# Reshaping a minibinder against a bacterial FMN reductase-like protein

The target was a bacterial NADPH-dependent FMN reductase-like domain-containing protein, possibly a single domain of it.

Target sequence: MTLKLQTIICSTRPGRVGPSIAKWFNEFANADGRFESELVDLAEFELPIYNEPNHPRLQKYEHDHTKAWSKSVDAADAYVYVIPEYNYCPPPSFTNALDYVYTEWNYKPCGFVSYGGVSGGLRSAQLAKQLVTTLKMMPMMEGVMVQMPWNLLDENKVFQASEHHEGSGKAMLEELEKWARALQSIRGKG

Starting binder: RLSDAQFRELLAYFRERLPEVIRRQGIDQYPEEERARFIAQEAQAFASFLAEILTPEQAREILS

Folding the sequences together gives this model.
Amino acid sequence: MTLKLQTIICSTRPGRVGPSIAKWFNEFANADGRFESELVDLAEFELPIYNEPNHPRLQKYEHDHTKAWSKSVDAADAYVYVIPEYNYCPPPSFTNALDYVYTEWNYKPCGFVSYGGVSGGLRSAQLAKQLVTTLKMMPMMEGVMVQMPWNLLDENKVFQASEHHEGSGKAMLEELEKWARALQSIRGKG
Amino acid sequence: RLSDAQFRELLAYFRERLPEVIRRQGIDQYPEEERARFIAQEAQAFASFLAEILTPEQAREILS
């Protein structure tokens, strides 16, 4: 069975660079062939600050935005989060999206394509790994770190990945596949 | 629940792969305190996930 990956654009602000980076990774992952990858833009779900009255483990969602997000999350076997570093942390949109659903995340691995200034978003990714473990997810140690992404855009604002980014991405996808297949049996869906 | 063999395999997985992750992400060029923080955070994330599926004895060995 072909594993389904979502490459998720986690930034939502106007002028964000995340979509360009995520488009590169989505195409890279599809070319690699371990996964069938879909590009998912969190901003398009228009999730307000968390507003569900019931605990998400109950899956008793009141709002259409939650139901749409739940359906999207549930469909994937693995995730790659394309995240900036905002003041050391993941963007609030990322944390919000994690909070909205619960069971849909369970027993699925994830990886990070982080970006930012000198740190390359690594601190944001480190904190995000702690958050996703509470959702019974396995975050990959391997990840793609992108320093100064604004210096890596061409004249058409298209992100130009280096060989180093590609090598890191390949390492991440290799481990992501191993964990996605191993965890499928626990979910009872394999 | 993980078997003892699965536990040892996961521990070896963590120990064997972490140095390459550090090199690929340029963490080996960071001051020692920052590098140590990175390692501790990676170990904590790994241990937190395994706490959901490991026995208490196995989890303590990973967290040490």

The starting design was a 64-residue, three-helix minibinder that laid its first two helices against the target. Along helix 1, binder Tyr13, Phe14, Leu18 and Val21 gathered around target Met141, while binder Arg17 formed salt bridges with target Glu142 and Glu175. Helix 2 followed the target helix bearing Leu122, Gln126, Lys129 and Thr133, then set binder Phe46 and Phe49 against a largely hydrophobic patch around target Met138.

All structures and outcomes here come from computation, and none was measured.

## 1. Glu52→Lys

Glu52→Lys was predicted to be severely damaging. The original glutamate, in the loop after helix 2, only grazed target Lys136, and the variant could not be placed with confidence. Repulsion between the two lysines is a plausible cause, though so light a contact is thin evidence for so large an effect.

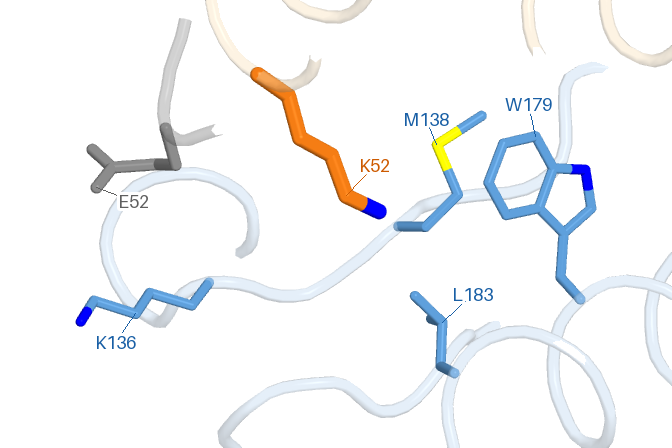
Glu52→Lys overlaid on the earlier pose, with the old side chain in gray, the new one in orange and target Lys136, Met138, Trp179 and Leu183 in blue. The close-ups each come from a single predicted structure, whose polar contacts are dashed; the description keeps to bonds found in a majority of the models.

## 2. Tyr30→Trp

With Tyr30→Trp, predicted binding was much weaker than for the starting design. The tyrosine sat in the loop between helices 1 and 2, brushing target Val118, Ser119 and Leu122. With tryptophan, no reliable binding mode emerged. The loop may depend on tyrosine's particular shape or hydroxyl, but its faint target contacts do not explain the loss.

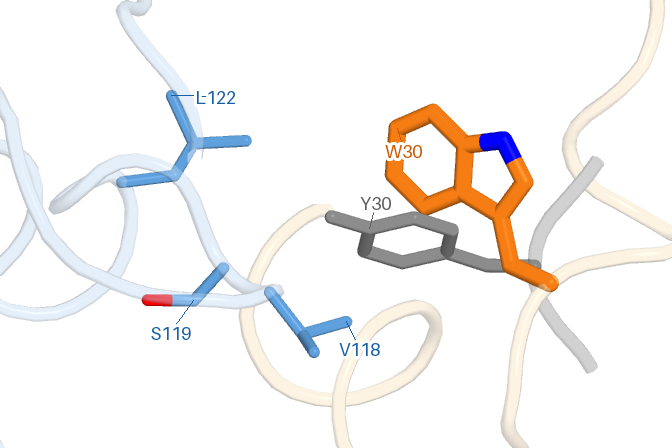
Tyr30→Trp superimposed on the earlier pose, beside target Val118, Ser119 and Leu122.

## 3. Glu42→Asp, Ala45→Thr and Phe49→Glu

Together, Glu42→Asp, Ala45→Thr and Phe49→Glu in helix 2 were predicted to be highly damaging. Binder Glu42 had made a hydrogen bond to target Gln126 and a salt bridge to Lys129, and binder Ala45 had rested lightly near target Pro139. The phenylalanine had nestled among target Lys136, Met137, Met138, Trp179 and Leu183.

The variant's placement was uncertain. Putting a carboxylate into that greasy patch would probably be costly, but the shorter acid at 42 and the branched residue at 45 could also have contributed.

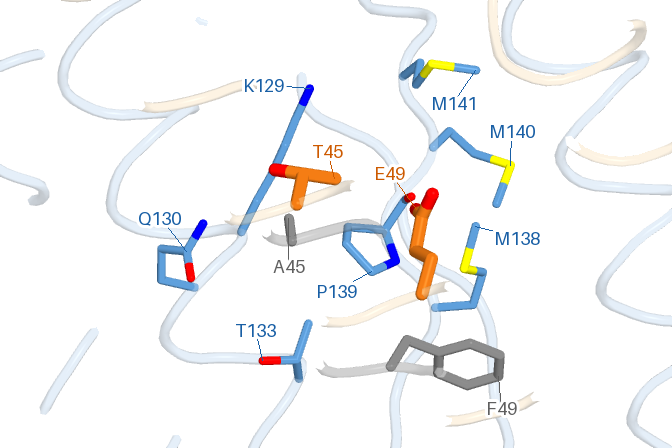
Phe49→Glu and Ala45→Thr overlaid on the earlier pose, with target residues including Lys129, Thr133, Met138 and Pro139.

## 4. Tyr30→Met

Tyr30→Met made predicted binding far weaker, so the starting design remained the running best. The light loop contacts with target Val118, Ser119 and Leu122 gave way to a complex too uncertain to interpret. Since neither a larger ring nor a flexible hydrophobic chain could replace this tyrosine, hydrophobicity alone seemed insufficient here.

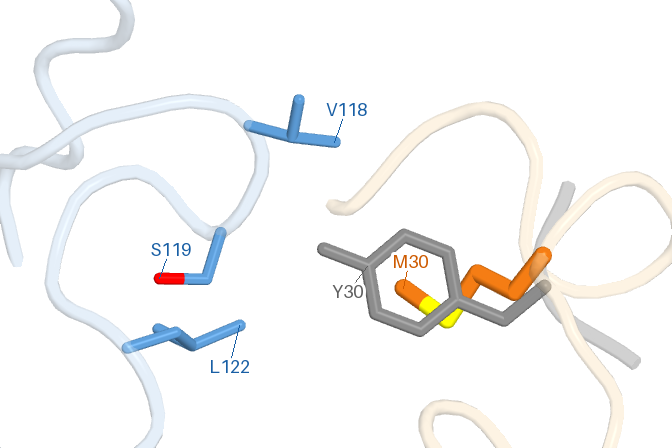
Tyr30→Met set onto the earlier pose, near target Val118, Ser119 and Leu122.

## 5. Glu42→Tyr

The helix 2 mutation Glu42→Tyr was predicted to be damaging and was dropped. The ring lay against target Lys129, Met140 and Met141, and the tyrosine hydrogen-bonded to the backbone of target Pro139 and Met141. In exchange, the binder gave up its salt bridge to Lys129 and its hydrogen bond to Gln126.

Binder Phe14 and Arg24 gained packing, but binder Gln41 and Gln44 lost contacts with target Gln130, and binder Leu10 left target Trp179. The glutamate's polar pairing was probably worth more than what replaced it.

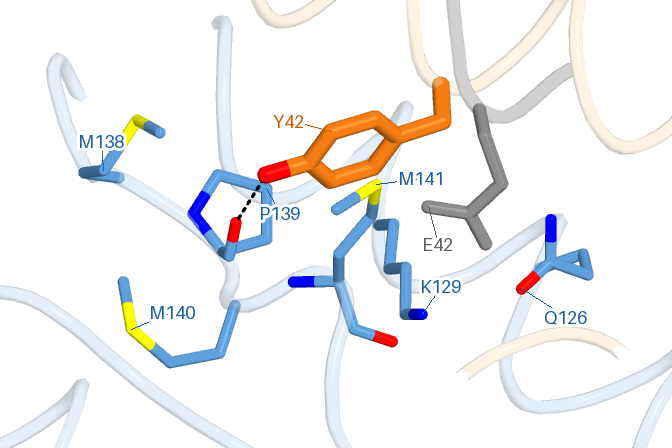
Glu42→Tyr among target Gln126, Lys129 and Met138 through Met141.

## 6. Glu52→Gly

Predicted binding was stronger with Glu52→Gly, which became the running best. Glycine made no persistent target contact where glutamate had skimmed target Lys136, and binder Leu10 no longer packed against target Trp179, so the contacts do not account for the gain. Glycine may have let the loop turn more comfortably. Set beside the lysine result, this suggests that the position needed no negative charge but was ill suited to a positive one.

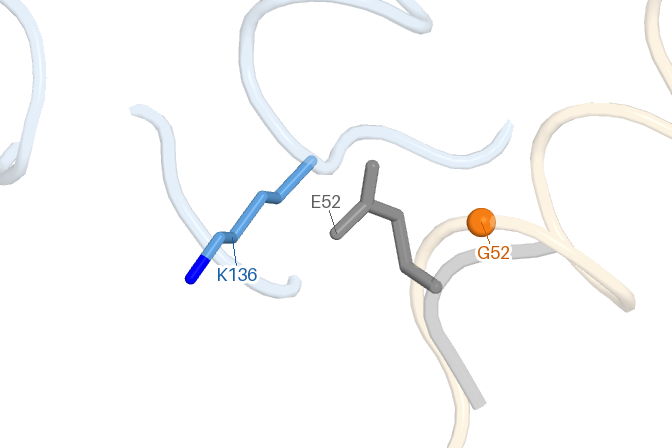
Glu52→Gly next to target Lys136.

## 7. Arg24→His

Arg24→His, near the end of helix 1, was predicted to be very damaging and was not kept. In the running best, the arginine leaned on target Ala171, whereas the histidine variant found no dependable placement. Arginine's long, flexible chain may reach this target helix more easily than a short ring can.

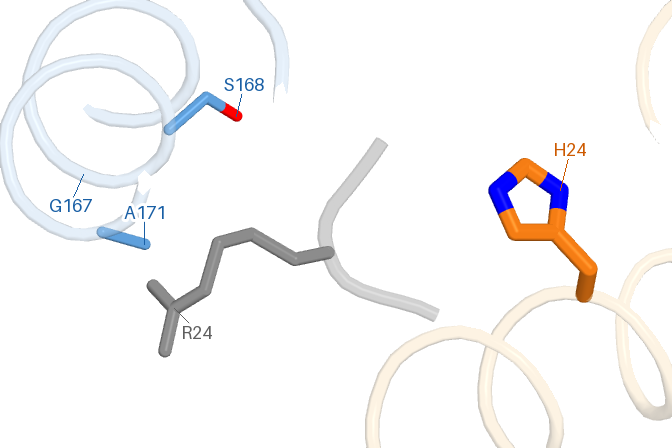
Arg24→His overlaid on the earlier pose, facing target Gly167, Ser168 and Ala171.

## 8. Leu50→Phe

Leu50→Phe was predicted to be advantageous and was carried forward with Gly52. At the end of helix 2, the leucine had made no lasting contact with the target, but phenylalanine packed against target Trp179. The larger, flat side chain presumably closed a gap to the indole, extending the hydrophobic surface beside binder Phe49.

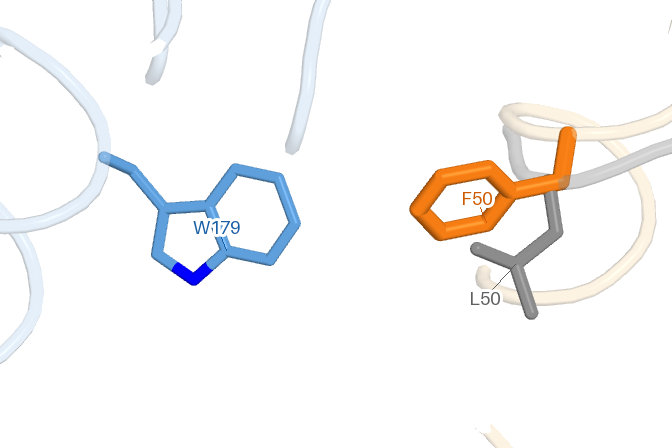
Leu50→Phe alongside target Trp179.

## 9. Arg24→His, Gln44→Asn and Ala45→Thr

Combining Arg24→His, Gln44→Asn and Ala45→Thr gave weaker predicted binding than the running best. The histidine lay against target Gly167 and Ser168 but lacked arginine's contact with Ala171 and the backbone hydrogen bond to target His164. On helix 2, the shorter Asn44 scarcely reached target Gln130, while the threonine packed more fully than alanine against target Lys129 and Pro139.

Binder Tyr30 also lost its packing against target Met145, and binder Gln41 its backbone hydrogen bond to target Gln130. The histidine is a suspect, given step 7, but this step did not separate the three mutations.

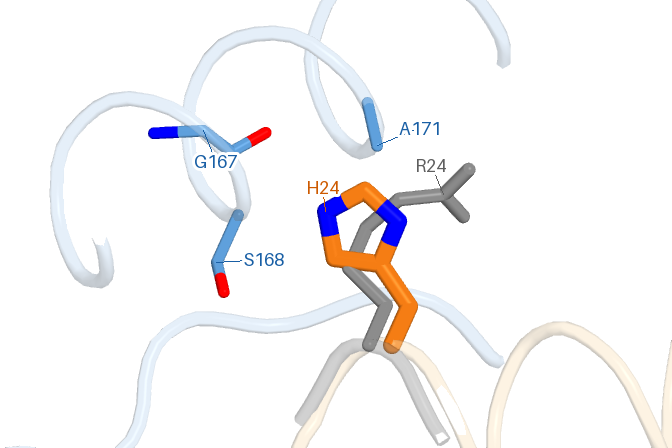
Arg24→His with target Gly167, Ser168 and Ala171.

## 10. Glu33→Ala

Glu33→Ala was predicted to be tolerated, with too little change to replace the running best. Neither side chain, early in helix 2, held a contact with the target, which fits the neutral result.

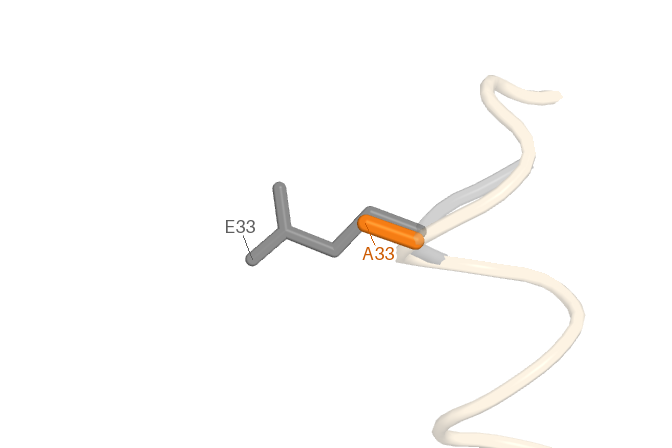
Glu33→Ala, with no target residue near enough to draw.

## 11. Ala59→Gln

Predicted binding was about the same after Ala59→Gln, and the mutation was not retained. This helix 3 position stayed off the interface. Other contacts shifted without net effect: binder Phe50 picked up target Met138, for example, while binder Leu18 lost target Met141.

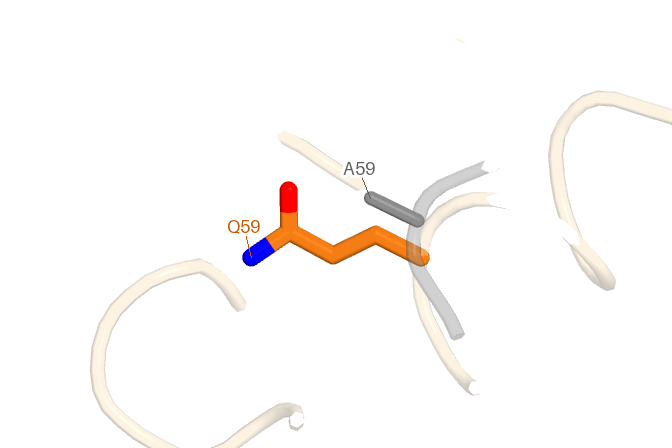
Ala59→Gln, with no target residue in drawing range.

## 12. Gln25→Tyr, Glu33→Ala and Ala51→Ser

The combination of Gln25→Tyr, Glu33→Ala and Ala51→Ser was predicted to be advantageous, and all three entered the running best. At the end of helix 1, tyrosine kept glutamine's packing against target Gly143 and Met145 and its hydrogen bond to the Gly143 backbone. It added packing against target Leu122 and a hydrogen bond to the backbone of target Met141. A ring with a polar tip suits such a site, where backbone groups lie among hydrophobic side chains.

Binder Arg24 and Ser48 gained hydrogen bonds to the target's Gly167 backbone and Thr133, respectively, while binder Ile27 and Arg24 shed some packing. Binder positions 33 and 51 made no steady contact before or after. Tyr25 is therefore the likeliest contributor, although it was never tested alone.

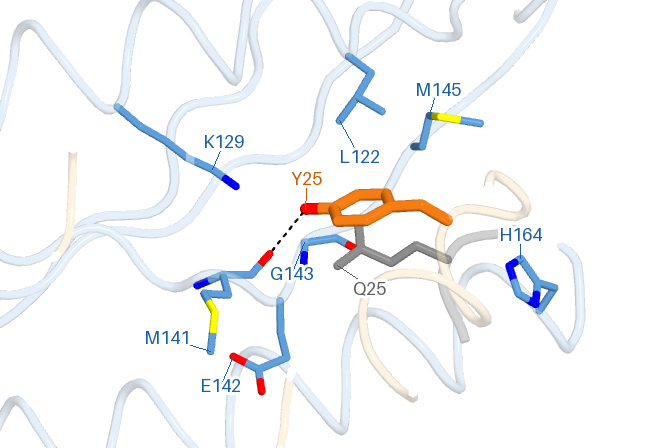
Gln25→Tyr amid target residues including Leu122, Met141, Gly143 and Met145.

## 13. Ala59→Ile

Ala59→Ile left predicted binding essentially unchanged, and the running best kept its alanine. Like glutamine before it, isoleucine did not engage the target from helix 3, suggesting that size and polarity mattered little here.

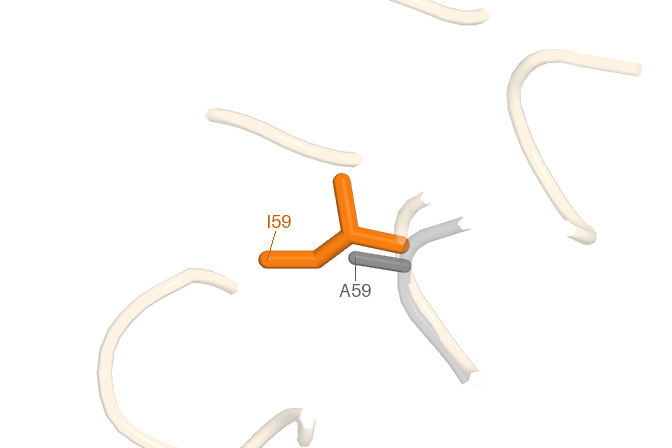
Ala59→Ile, too far from the target for any of its residues to appear.

## 14. Phe50→Arg

Phe50→Arg was predicted to be strongly damaging and was discarded. The packing against target Trp179 disappeared, and arginine found no stable partner. Binder Tyr13 also stopped packing against that tryptophan, binder Leu18 left target Met141, and binder Ser48 lost its hydrogen bond to target Thr133. Of the three residues seen at position 50, only phenylalanine engaged the indole, and a charge may additionally have unsettled the hydrophobic cluster nearby.

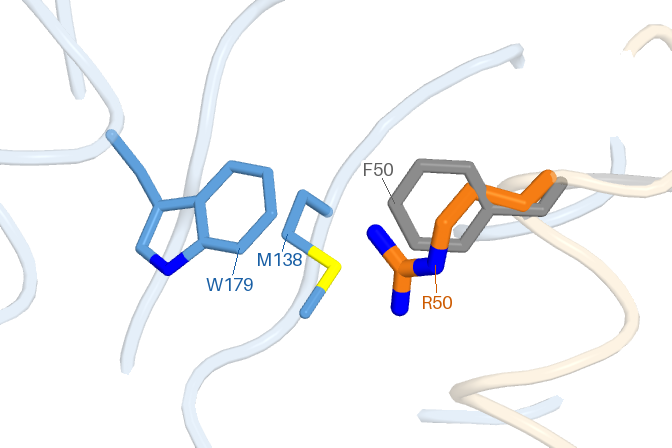
Phe50→Arg near target Met138 and Trp179.

## 15. Gln41→Glu

Gln41→Glu in helix 2 was predicted to be tolerated but brought no clear gain and was not adopted. The nearly identical shape preserved the packing against target Gln126 and the backbone hydrogen bond to target Gln130. A hydrogen bond to Gln126 appeared, and binder Arg24 regained target Ser168. The cost of partly desolvating a charge may have offset these additions.

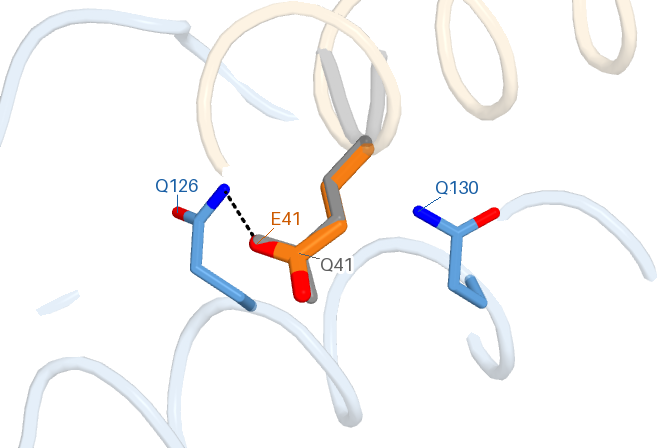
Gln41→Glu beside target Gln126 and Gln130.

## 16. Tyr13→Phe, Arg17→Gly and Ala45→Asp

Predicted binding was far weaker with Tyr13→Phe, Arg17→Gly and Ala45→Asp, so the running best stood. On helix 1, Tyr13 had hydrogen-bonded to target Glu175 and Trp179, and the arginine had bridged target Glu142 and Glu175 while lying against Met141. On helix 2, the alanine had just touched target Lys129, Gln130, Thr133 and Pro139.

The variant yielded no trustworthy complex. Losing the hydroxyl, trading the salt bridges for a helix-weakening glycine and crowding an acid into the interface could each have hurt, and their shares cannot be separated.

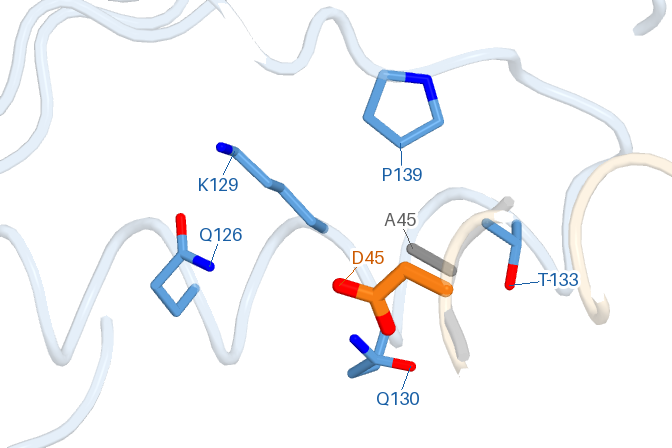
Ala45→Asp superimposed on the earlier pose, with target Gln126, Lys129, Gln130, Thr133 and Pro139.

## 17. Val21→Ala, Arg37→Ala and Phe38→Glu

Val21→Ala, Arg37→Ala and Phe38→Glu were jointly predicted to be severely damaging. The valine in helix 1 had packed against target Met141 and Glu142. In helix 2, the phenylalanine had covered target Leu122 and Gln126, while the arginine only brushed target Tyr88. The variant could not be positioned reliably. Stripping hydrophobic packing from both helices, with a charge now facing a leucine, is a reasonable explanation, though no single mutation can be blamed.

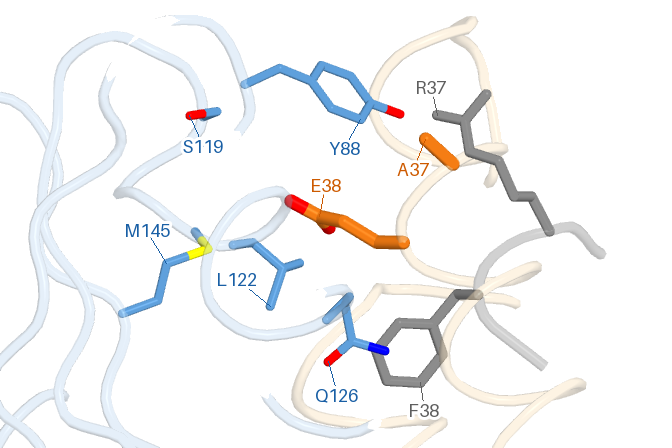
Phe38→Glu and Arg37→Ala overlaid on the earlier pose, near target Tyr88, Ser119, Leu122, Gln126 and Met145.

## The final design

The best design overall came from step 12 and carried Gln25→Tyr, Glu33→Ala, Leu50→Phe, Ala51→Ser and Glu52→Gly. Its predicted binding was much stronger than that of the start, and its interface was modelled with confidence.

Final binder: RLSDAQFRELLAYFRERLPEVIRRYGIDQYPEAERARFIAQEAQAFASFFSGILTPEQAREILS

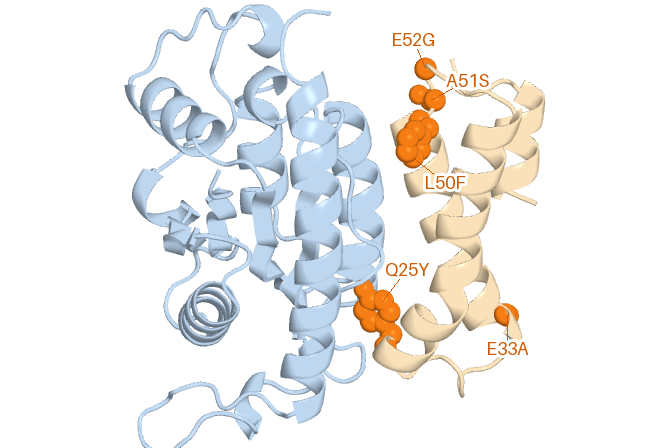
The final complex, with the target in pale blue, the binder in pale orange and the side chains that differ from the start as orange spheres.

## What this target wants from a binder

The predictions favored two helices enclosing the target loop from Met138 to Gly143. Hydrophobic side chains at binder positions 14, 18 and 21 surrounded target Met141. Binder Phe38 covered target Leu122, and binder Phe46, Phe49 and Phe50 covered the patch formed by target Met138, Trp179 and Leu183. The case for an aromatic ring was most direct at position 50, while tyrosine at 25 was favored as part of a combination.

Around this core, the favored designs matched the target's polar groups: binder Arg17 with target Glu142 and Glu175, binder Tyr13 with target Glu175 and Trp179, and binder Glu42 with target Lys129 and Gln126. At the binder's edges, the predictions preferred arginine at 24, tyrosine at 30 and glycine at 52, whereas positions 33 and 59 accepted the substitutions tried.

They argued against a positive charge at binder position 50 or 52, histidine at 24, tryptophan or methionine at 30, and tyrosine at 42. On the less direct evidence of combined mutations, they also favored keeping acids away from 38, 45 and 49 and leaving position 45 small.